# Mutating a nanobody against a VRR-NUC domain protein

The starting design is a 117-residue nanobody, a single antibody domain with three variable loops (CDR1, CDR2 and CDR3) on a conserved framework. Its target is a VRR-NUC domain-containing protein from a marine sediment metagenome, possibly just one domain of it. At the outset, the prediction cannot place the nanobody on the target with confidence, so there is no dependable interface to inspect.

Target sequence: MATSKLREKQVEARIVKRAREHGGTAYKFTSPGRRAVPDRILVVPCFDMIPFVEAKRPGEVPTPSQEREHKKLRNAGAVVFVVDTYEKIDWMFEQLCNGACK

Starting nanobody: QVQLQESGGGLVQAGGSLRLSCAASGSISSIDAMGWYRQAPGKQRELVAVIAGGSTRYADSVKGRFTISRDNAKNTVYLQMDSLRPEDTAVYYCNAFVSGRDAGVYWGQGTQVTVSS

Co-folded model of the target and the binder:
Amino acid sequence: MATSKLREKQVEARIVKRAREHGGTAYKFTSPGRRAVPDRILVVPCFDMIPFVEAKRPGEVPTPSQEREHKKLRNAGAVVFVVDTYEKIDWMFEQLCNGACK
Amino acid sequence: QVQLQESGGGLVQAGGSLRLSCAASGSISSIDAMGWYRQAPGKQRELVAVIAGGSTRYADSVKGRFTISRDNAKNTVYLQMDSLRPEDTAVYYCNAFVSGRDAGVYWGQGTQVTVSS
Repeated sequence: MATSKLREKQVEARIVKRAREHGGTAYKFTSPGRRAVPDRILVVPCFDMIPFVEAKRPGEVPTPSQEREHKKLRNAGAVVFVVDTYEKIDWMFEQLCNGACK
Repeated sequence: QVQLQESGGGLVQAGGSLRLSCAASGSISSIDAMGWYRQAPGKQRELVAVIAGGSTRYADSVKGRFTISRDNAKNTVYLQMDSLRPEDTAVYYCNAFVSGRDAGVYWGQGTQVTVSS
């Protein structure tokens, strides 16, 4: 019997899959010179917004440098989600997709 | 842990107004989004409104009548409900998507709103 734990890549992969299922794209986000930026930008038709998303292994939290970057982004009016489980990812999509996407 | 407490529900005549409040307390690192859901008897729970950053989103059935707002200093979200209809009758639940050390999805206990015709 094989037992596996979710890795960060698996959490991130769920985000990509759910974005595609809703007709959108989870773009890999990078910012030259700023290493602690969130992993992805979600461009999904039903969201009516463009959030940043940081994937973590279950139970992990953002590093201090990531927390500082997230704070800067939120202070500027951006939305940043931190997700570490499939349940949180699914909830995020449900909350942001107000029945518009099928 | 984060706790959410709704208030402001009650009985009101059609055409009237109510203002719901939801205060978040406990160890609060960062609240990414807050929202209101409702569940009427015999129906599935549905999203009413969500506020995330500077953006708001509403169910089509409440647009123009309901307004979500947030007081960051008090970690409180409000739902102003105007032009109430009998079909707005439901238990209204607050939720919060929290990041940081207390990351998770948190729900309040619900508050009953009853709109009489």

Every structure and outcome here is computed, with each verdict resting on a predicted interface and none on an experiment. Residues are numbered sequentially along each chain, without an antibody numbering scheme. Each trial mutates the parent, meaning the leading design at that point, and is compared with it.

## Trial 1: G35->D + R57->D

The nanobody's G35 in CDR1 and R57 in CDR2 both become aspartate, and neither has known contacts beforehand. Together the mutations are predicted to diminish binding, so they are dropped. The placement stays uncertain, and the cost cannot be assigned to either one.

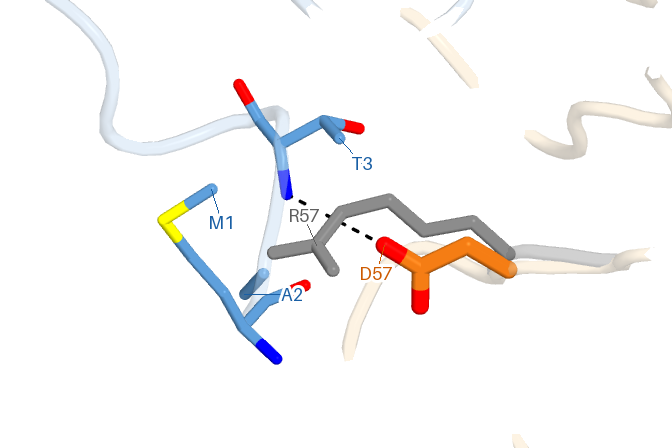
R57->D near target M1, A2 and T3, with the old binder laid onto the new pose; in close-ups the old side chain is gray, the new one orange and target residues blue. The close-ups each come from a single predicted structure, whose polar contacts are dashed; the text counts only contacts that most of the models share.

## Trial 2: G53->N

A flexible CDR2 glycine, with no established partner, gains a small polar side chain. Predicted binding diminishes, and the parent stays. Asparagine can donate and accept hydrogen bonds, but this variant has no reliable pose to show whether it does.

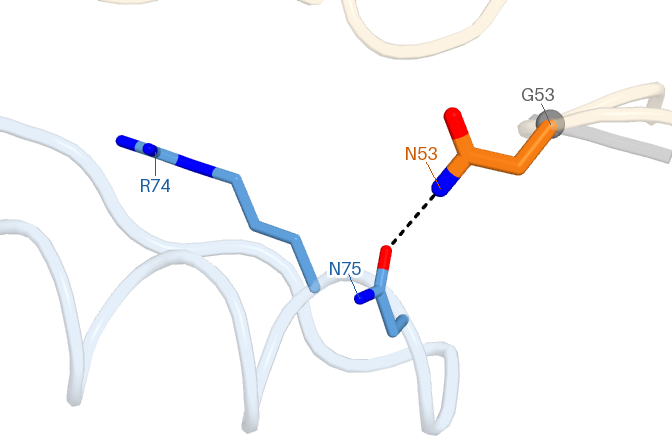
G53->N with target R74 and N75, the old binder laid onto the new pose.

## Trial 3: G53->Y

The same glycine now becomes a large aromatic residue. Tyrosine is predicted to diminish binding and is discarded. The complex remains ill-defined, so no contact accounts for the result.

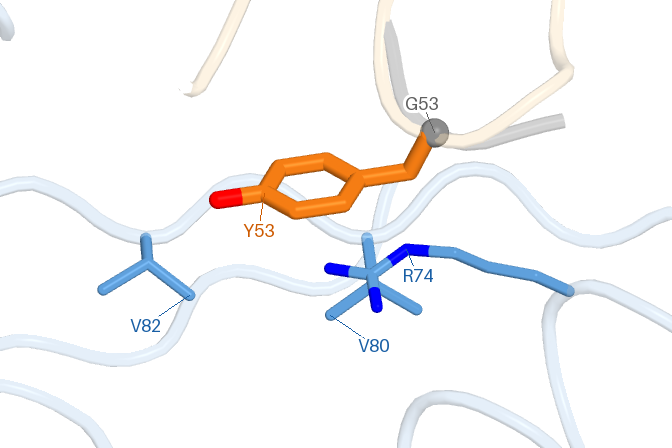
G53->Y with target R74, V80 and V82, the old binder laid onto the new pose.

## Trial 4: Y58->V

The nanobody's Y58, in CDR2 and without dependable contacts, trades its ring for a short branched side chain. The mutation is predicted to leave binding about unchanged, and the parent is retained. With both designs poorly placed, this says little about what the position needs.

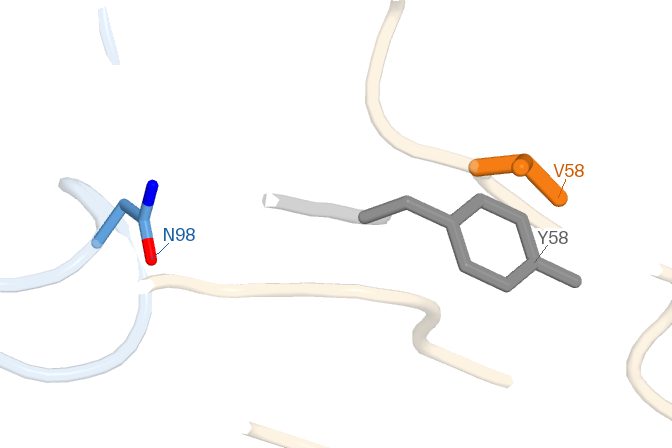
Y58->V with target N98.

## Trial 5: D32->N

In CDR1, the nanobody's D32 keeps its shape but loses its negative charge. What it touches in the parent is unknown. The prediction is for diminished binding, so aspartate stays. The variant offers no trustworthy pose from which to read a reason.

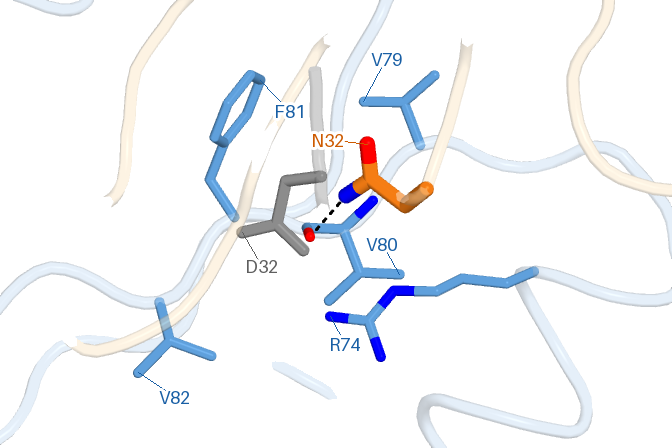
D32->N with target R74, V79, V80, F81 and V82.

## Trial 6: D32->L

Leucine replaces the same aspartate, giving a hydrophobic side chain of roughly similar shape. It is predicted to diminish binding and is set aside. Both replacements remove a charge, which may matter in this parent, but the unsettled placement leaves that a guess.

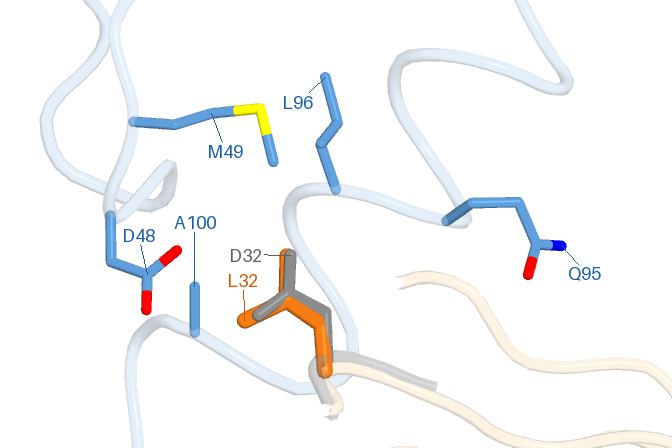
D32->L with target D48, M49, Q95, L96 and A100, the old binder laid onto the new pose.

## Trial 7: F97->D

The nanobody's F97 in CDR3, with no partner yet identified, changes from an aromatic ring to a short acid. Binding is predicted to diminish, and the starting design remains the parent. Again there are no credible contacts to interpret.

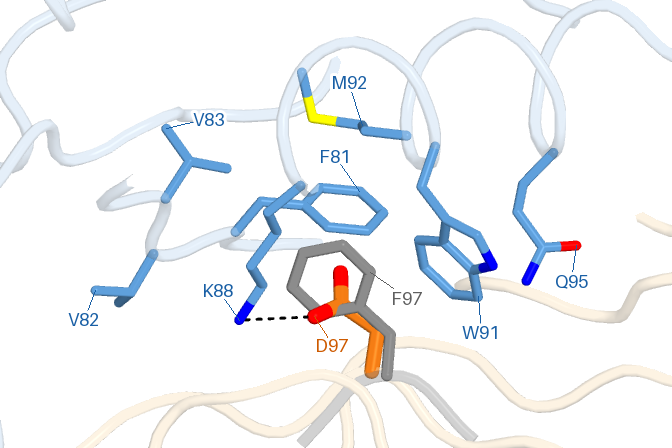
F97->D with target F81, V82, V83, K88, W91, M92 and Q95.

## Trial 8: G53->N + G54->R

Two adjacent CDR2 glycines, neither with known contacts, receive side chains together. The pair is predicted to boost binding, and this design becomes the parent.

The nanobody now has a well-defined position. Its N53 hydrogen-bonds to the backbone of target R74, G77 and A78 and rests against G77 and A78. Its R54 bonds to the backbone of target A76 and also lies against G77. Here a target helix ends in a loop, a kind of site that often leaves backbone groups free for polar partners. Replacing the glycines may also stiffen CDR2. N53 alone was unfavorable in trial 2, so R54 makes a difference, but whether it would suffice without N53 is untested.

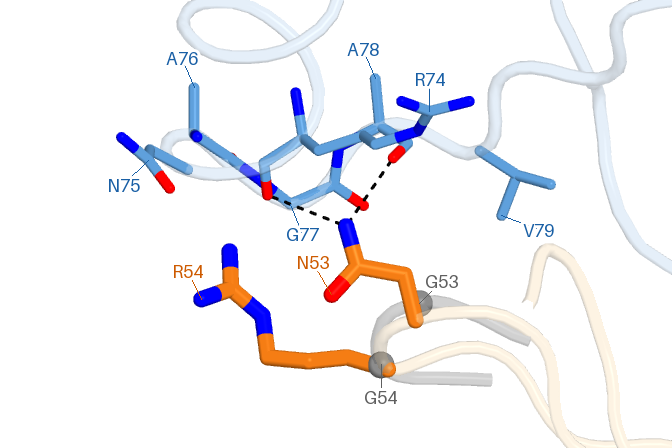
G53->N + G54->R with target R74, N75, A76, G77, A78 and V79.

## Trial 9: S99->V

The nanobody's S99 in CDR3 sits against target V82, a strand residue, and hydrogen-bonds to its backbone. Valine here is predicted to diminish binding sharply, so serine is kept.

The variant can no longer be placed reliably. Valine lacks the hydroxyl and branches close to the main chain, so it may both forfeit the bond and crowd the strand.

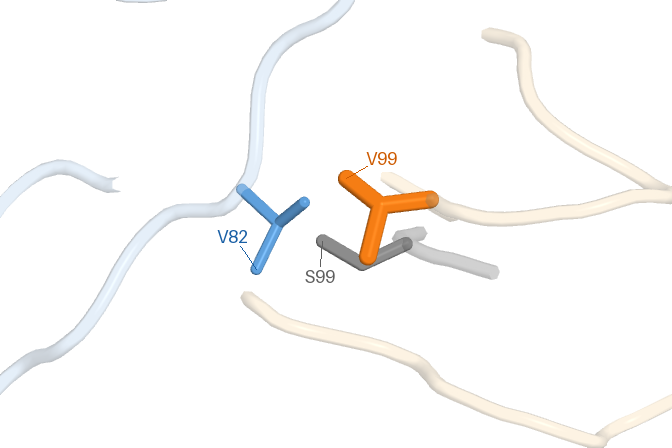
S99->V with target V82.

## Trial 10: R57->N

In CDR2, the nanobody's R57 forms a salt bridge with target D48 and hydrogen-bonds to the backbone of target C46 and L96. The shorter, neutral asparagine brings a predicted boost in binding and is carried forward.

N57 keeps a bond to the L96 backbone and lies against target D48 and N98. Elsewhere, the nanobody's D32 gains a bond to the backbone of target V82, and its framework Y37 meets target W91. A shorter side chain may let the whole binding face settle closer, which would outweigh the lost salt bridge.

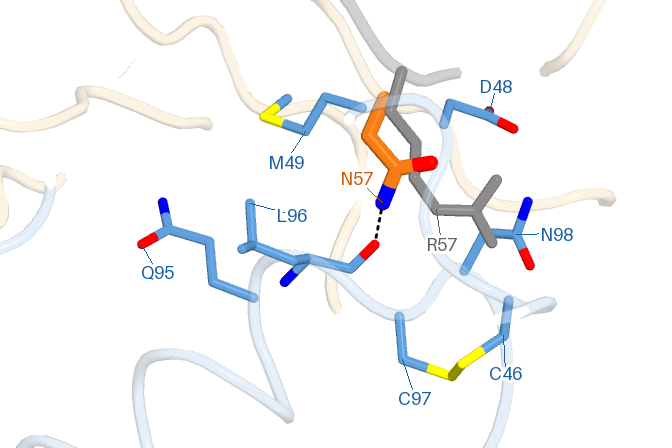
R57->N with target C46, D48, M49, Q95, L96, C97 and N98.

## Trial 11: S55->G

The nanobody's S55, in CDR2, touches target M49, and glycine removes that side chain. Predicted binding is greatly diminished, and the parent stands.

The pose becomes uncertain. One small contact hardly explains so large an effect, so the added flexibility may be unsettling the loop that carries N53 and R54.

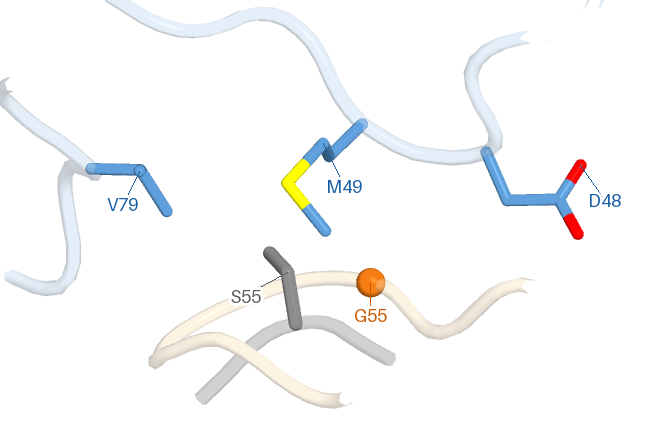
S55->G with target D48, M49 and V79.

## Trial 12: N57->R + V105->D

Arginine returns to nanobody position 57, where asparagine touches target D48 and N98 and bonds to the L96 backbone. In CDR3, V105, which leans on target W91, becomes aspartate. The combination is predicted to diminish binding and is not kept.

R57 bonds to the backbone of target L96 and C97, without its earlier salt bridge. D105 still touches W91 and adds a hydrogen bond to it. The nanobody's Y37 and L47 pick up target Q95 and N98 respectively, while its F97 loses target M92. Trial 10 already favored asparagine over arginine, so the reversal could explain the decline, and the effect of D105 alone is unknown.

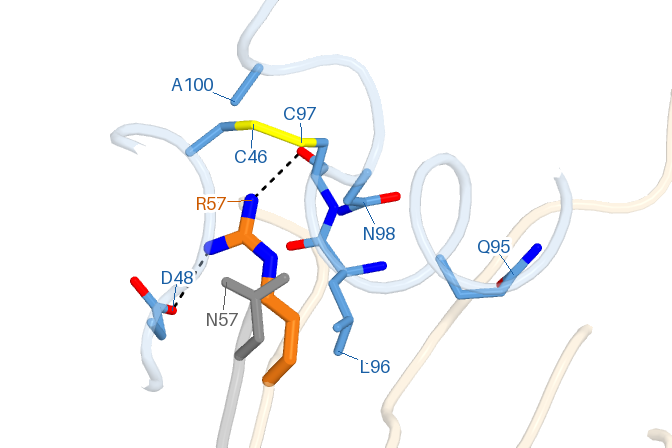
N57->R with target C46, D48, Q95, L96, C97, N98 and A100.

## Trial 13: F97->D

The mutation from trial 7 is made in the current parent, where the nanobody's F97 nestles among target F81, K88, W91 and M92. This time it is predicted to boost binding greatly, and the variant becomes the parent.

D97 forms a salt bridge with target K88, hydrogen-bonds to target Q95 and stays against W91. The nanobody's N95 gains a hydrogen bond to W91, and its N57 gains one to the Q95 backbone while losing touch with target D48. Although this patch looks hydrophobic, its lysine and glutamine offer polar partners that a phenyl ring cannot satisfy. The contrast with trial 7 suggests that aspartate helps only once the CDR2 mutations hold the nanobody in place.

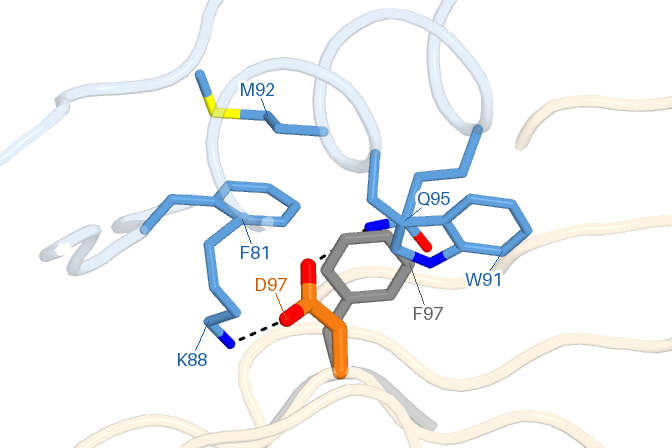
F97->D with target F81, K88, W91, M92 and Q95.

## Trial 14: D32->N

The nanobody's D32 now makes a salt bridge with target R74, touches F81 and bonds to the V82 backbone. With asparagine, predicted binding holds about level, and the parent keeps its aspartate.

N32 loses the salt bridge but preserves the F81 contact and the backbone bond. In this pose, shape and hydrogen bonding appear to matter more than charge. The same mutation was unfavorable in trial 5, so the tolerance seems to depend on the rest of the interface.

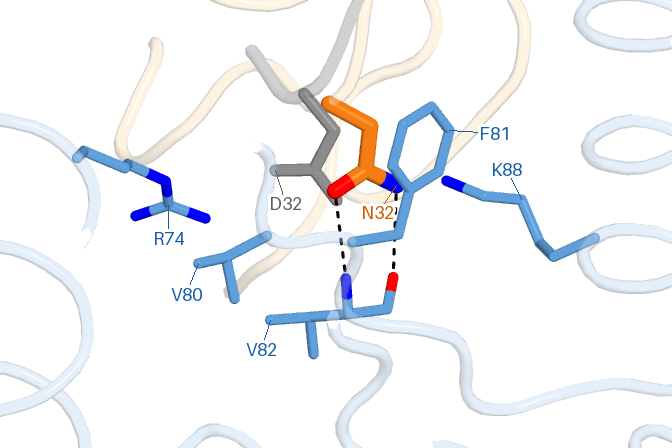
D32->N with target R74, V80, F81, V82 and K88.

## Trial 15: D97->F + G104->T

Both mutations fall in CDR3. The nanobody's D97, which engages target K88, W91 and Q95, reverts to phenylalanine, and G104, which only grazes K88, becomes threonine. A large drop in binding is predicted, and both are discarded.

F97 returns to target F81, K88, W91 and M92, while T104 merely brushes K88. Some neighboring contacts appear, but the nanobody's D32 and N57 lose their bonds to the backbone of target V82 and Q95 respectively, and its A52 leaves target F81. Given trial 13, losing D97 is the likely main cause, though threonine's share is not isolated.

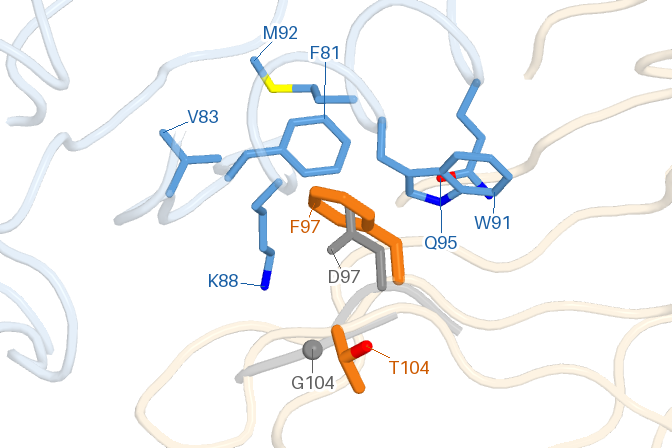
D97->F + G104->T with target F81, V83, K88, W91, M92 and Q95.

## Trial 16: N95->K

At the base of CDR3, the nanobody's N95 lies against target W91 and hydrogen-bonds to it. Lysine is predicted to diminish binding severely, so asparagine remains.

The prediction no longer settles on a pose. The tryptophan's ring NH needs a hydrogen-bond acceptor, which asparagine offers and a lysine side chain does not. A long, charged residue may also fit poorly in this crowded spot.

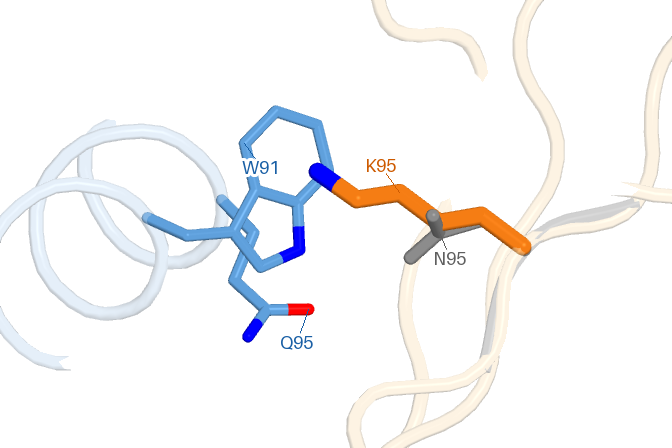
N95->K with target W91 and Q95, the variant laid onto the earlier design's pose.

## Trial 17: N57->L

The nanobody's N57 bonds to the backbone of target Q95 and L96 and touches target N98. Leucine, similar in size but nonpolar, gives greatly diminished predicted binding, and the parent is unchanged.

Confidence in the placement is lost. The target's helix ends here, probably exposing backbone carbonyls that leucine cannot satisfy. Alongside the arginine results, this suggests that the position needs both compactness and a hydrogen-bond donor.

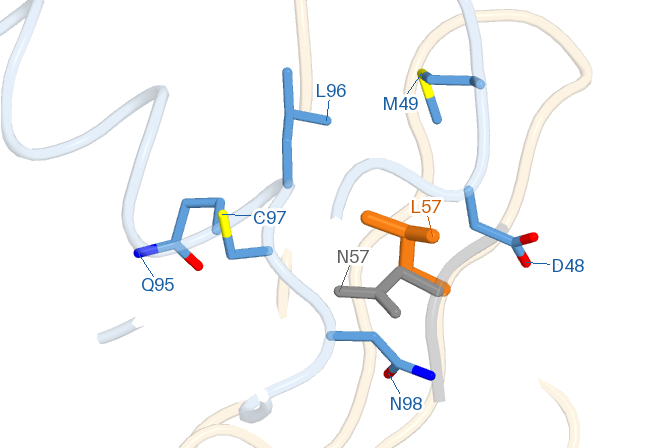
N57->L with target D48, M49, Q95, L96, C97 and N98.

## The final design

The best design overall comes from trial 13 and carries G53->N + G54->R + R57->N + F97->D. It has a confidently modelled interface and is predicted to bind far better than the start.

Final nanobody: QVQLQESGGGLVQAGGSLRLSCAASGSISSIDAMGWYRQAPGKQRELVAVIANRSTNYADSVKGRFTISRDNAKNTVYLQMDSLRPEDTAVYYCNADVSGRDAGVYWGQGTQVTVSS

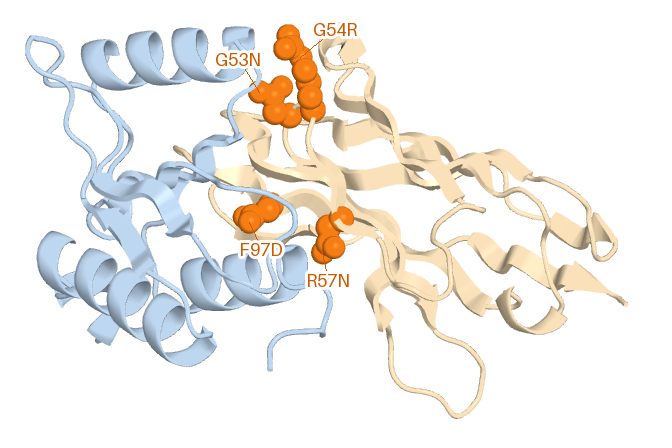
The whole final complex, with the target pale blue, the binder pale orange and side chains that differ from the start as orange spheres.

## What this target wants from a binder

The predictions favor a binder that covers the target's strand from V79 to V82, the helix bearing K88, W91 and Q95, and the turn from R74 to A78.

In CDR2, they favor polar side chains that reach exposed target backbone. N53 and R54 work as a pair at the turn, with R54 bonding to the backbone of target N75 in the final model. A compact amide at position 57 suits the helix end at target Q95 and L96, and S55 is preferred to glycine beside target M49.

In CDR3, they favor a short acid at position 97 facing target K88, asparagine at 95 beside target W91, and serine at 99 against target V82. In CDR1, position 32 accepts aspartate or asparagine once the pose is established. Hydrophobic contacts surround these polar ones: the nanobody's Y37, V105 and W107 gather around target W91, and its A33 and A52 meet target F81, though no trial isolates their contributions.

In this pose, the predictions argue against nonpolar replacements at nanobody positions 57, 97 and 99, long basic side chains at 57 and 95, and glycine at 55. They reward compact side chains matched to nearby polar groups more consistently than salt bridges as such, and they show that a mutation rejected in a poorly placed design can be worth trying again once the pose is defined.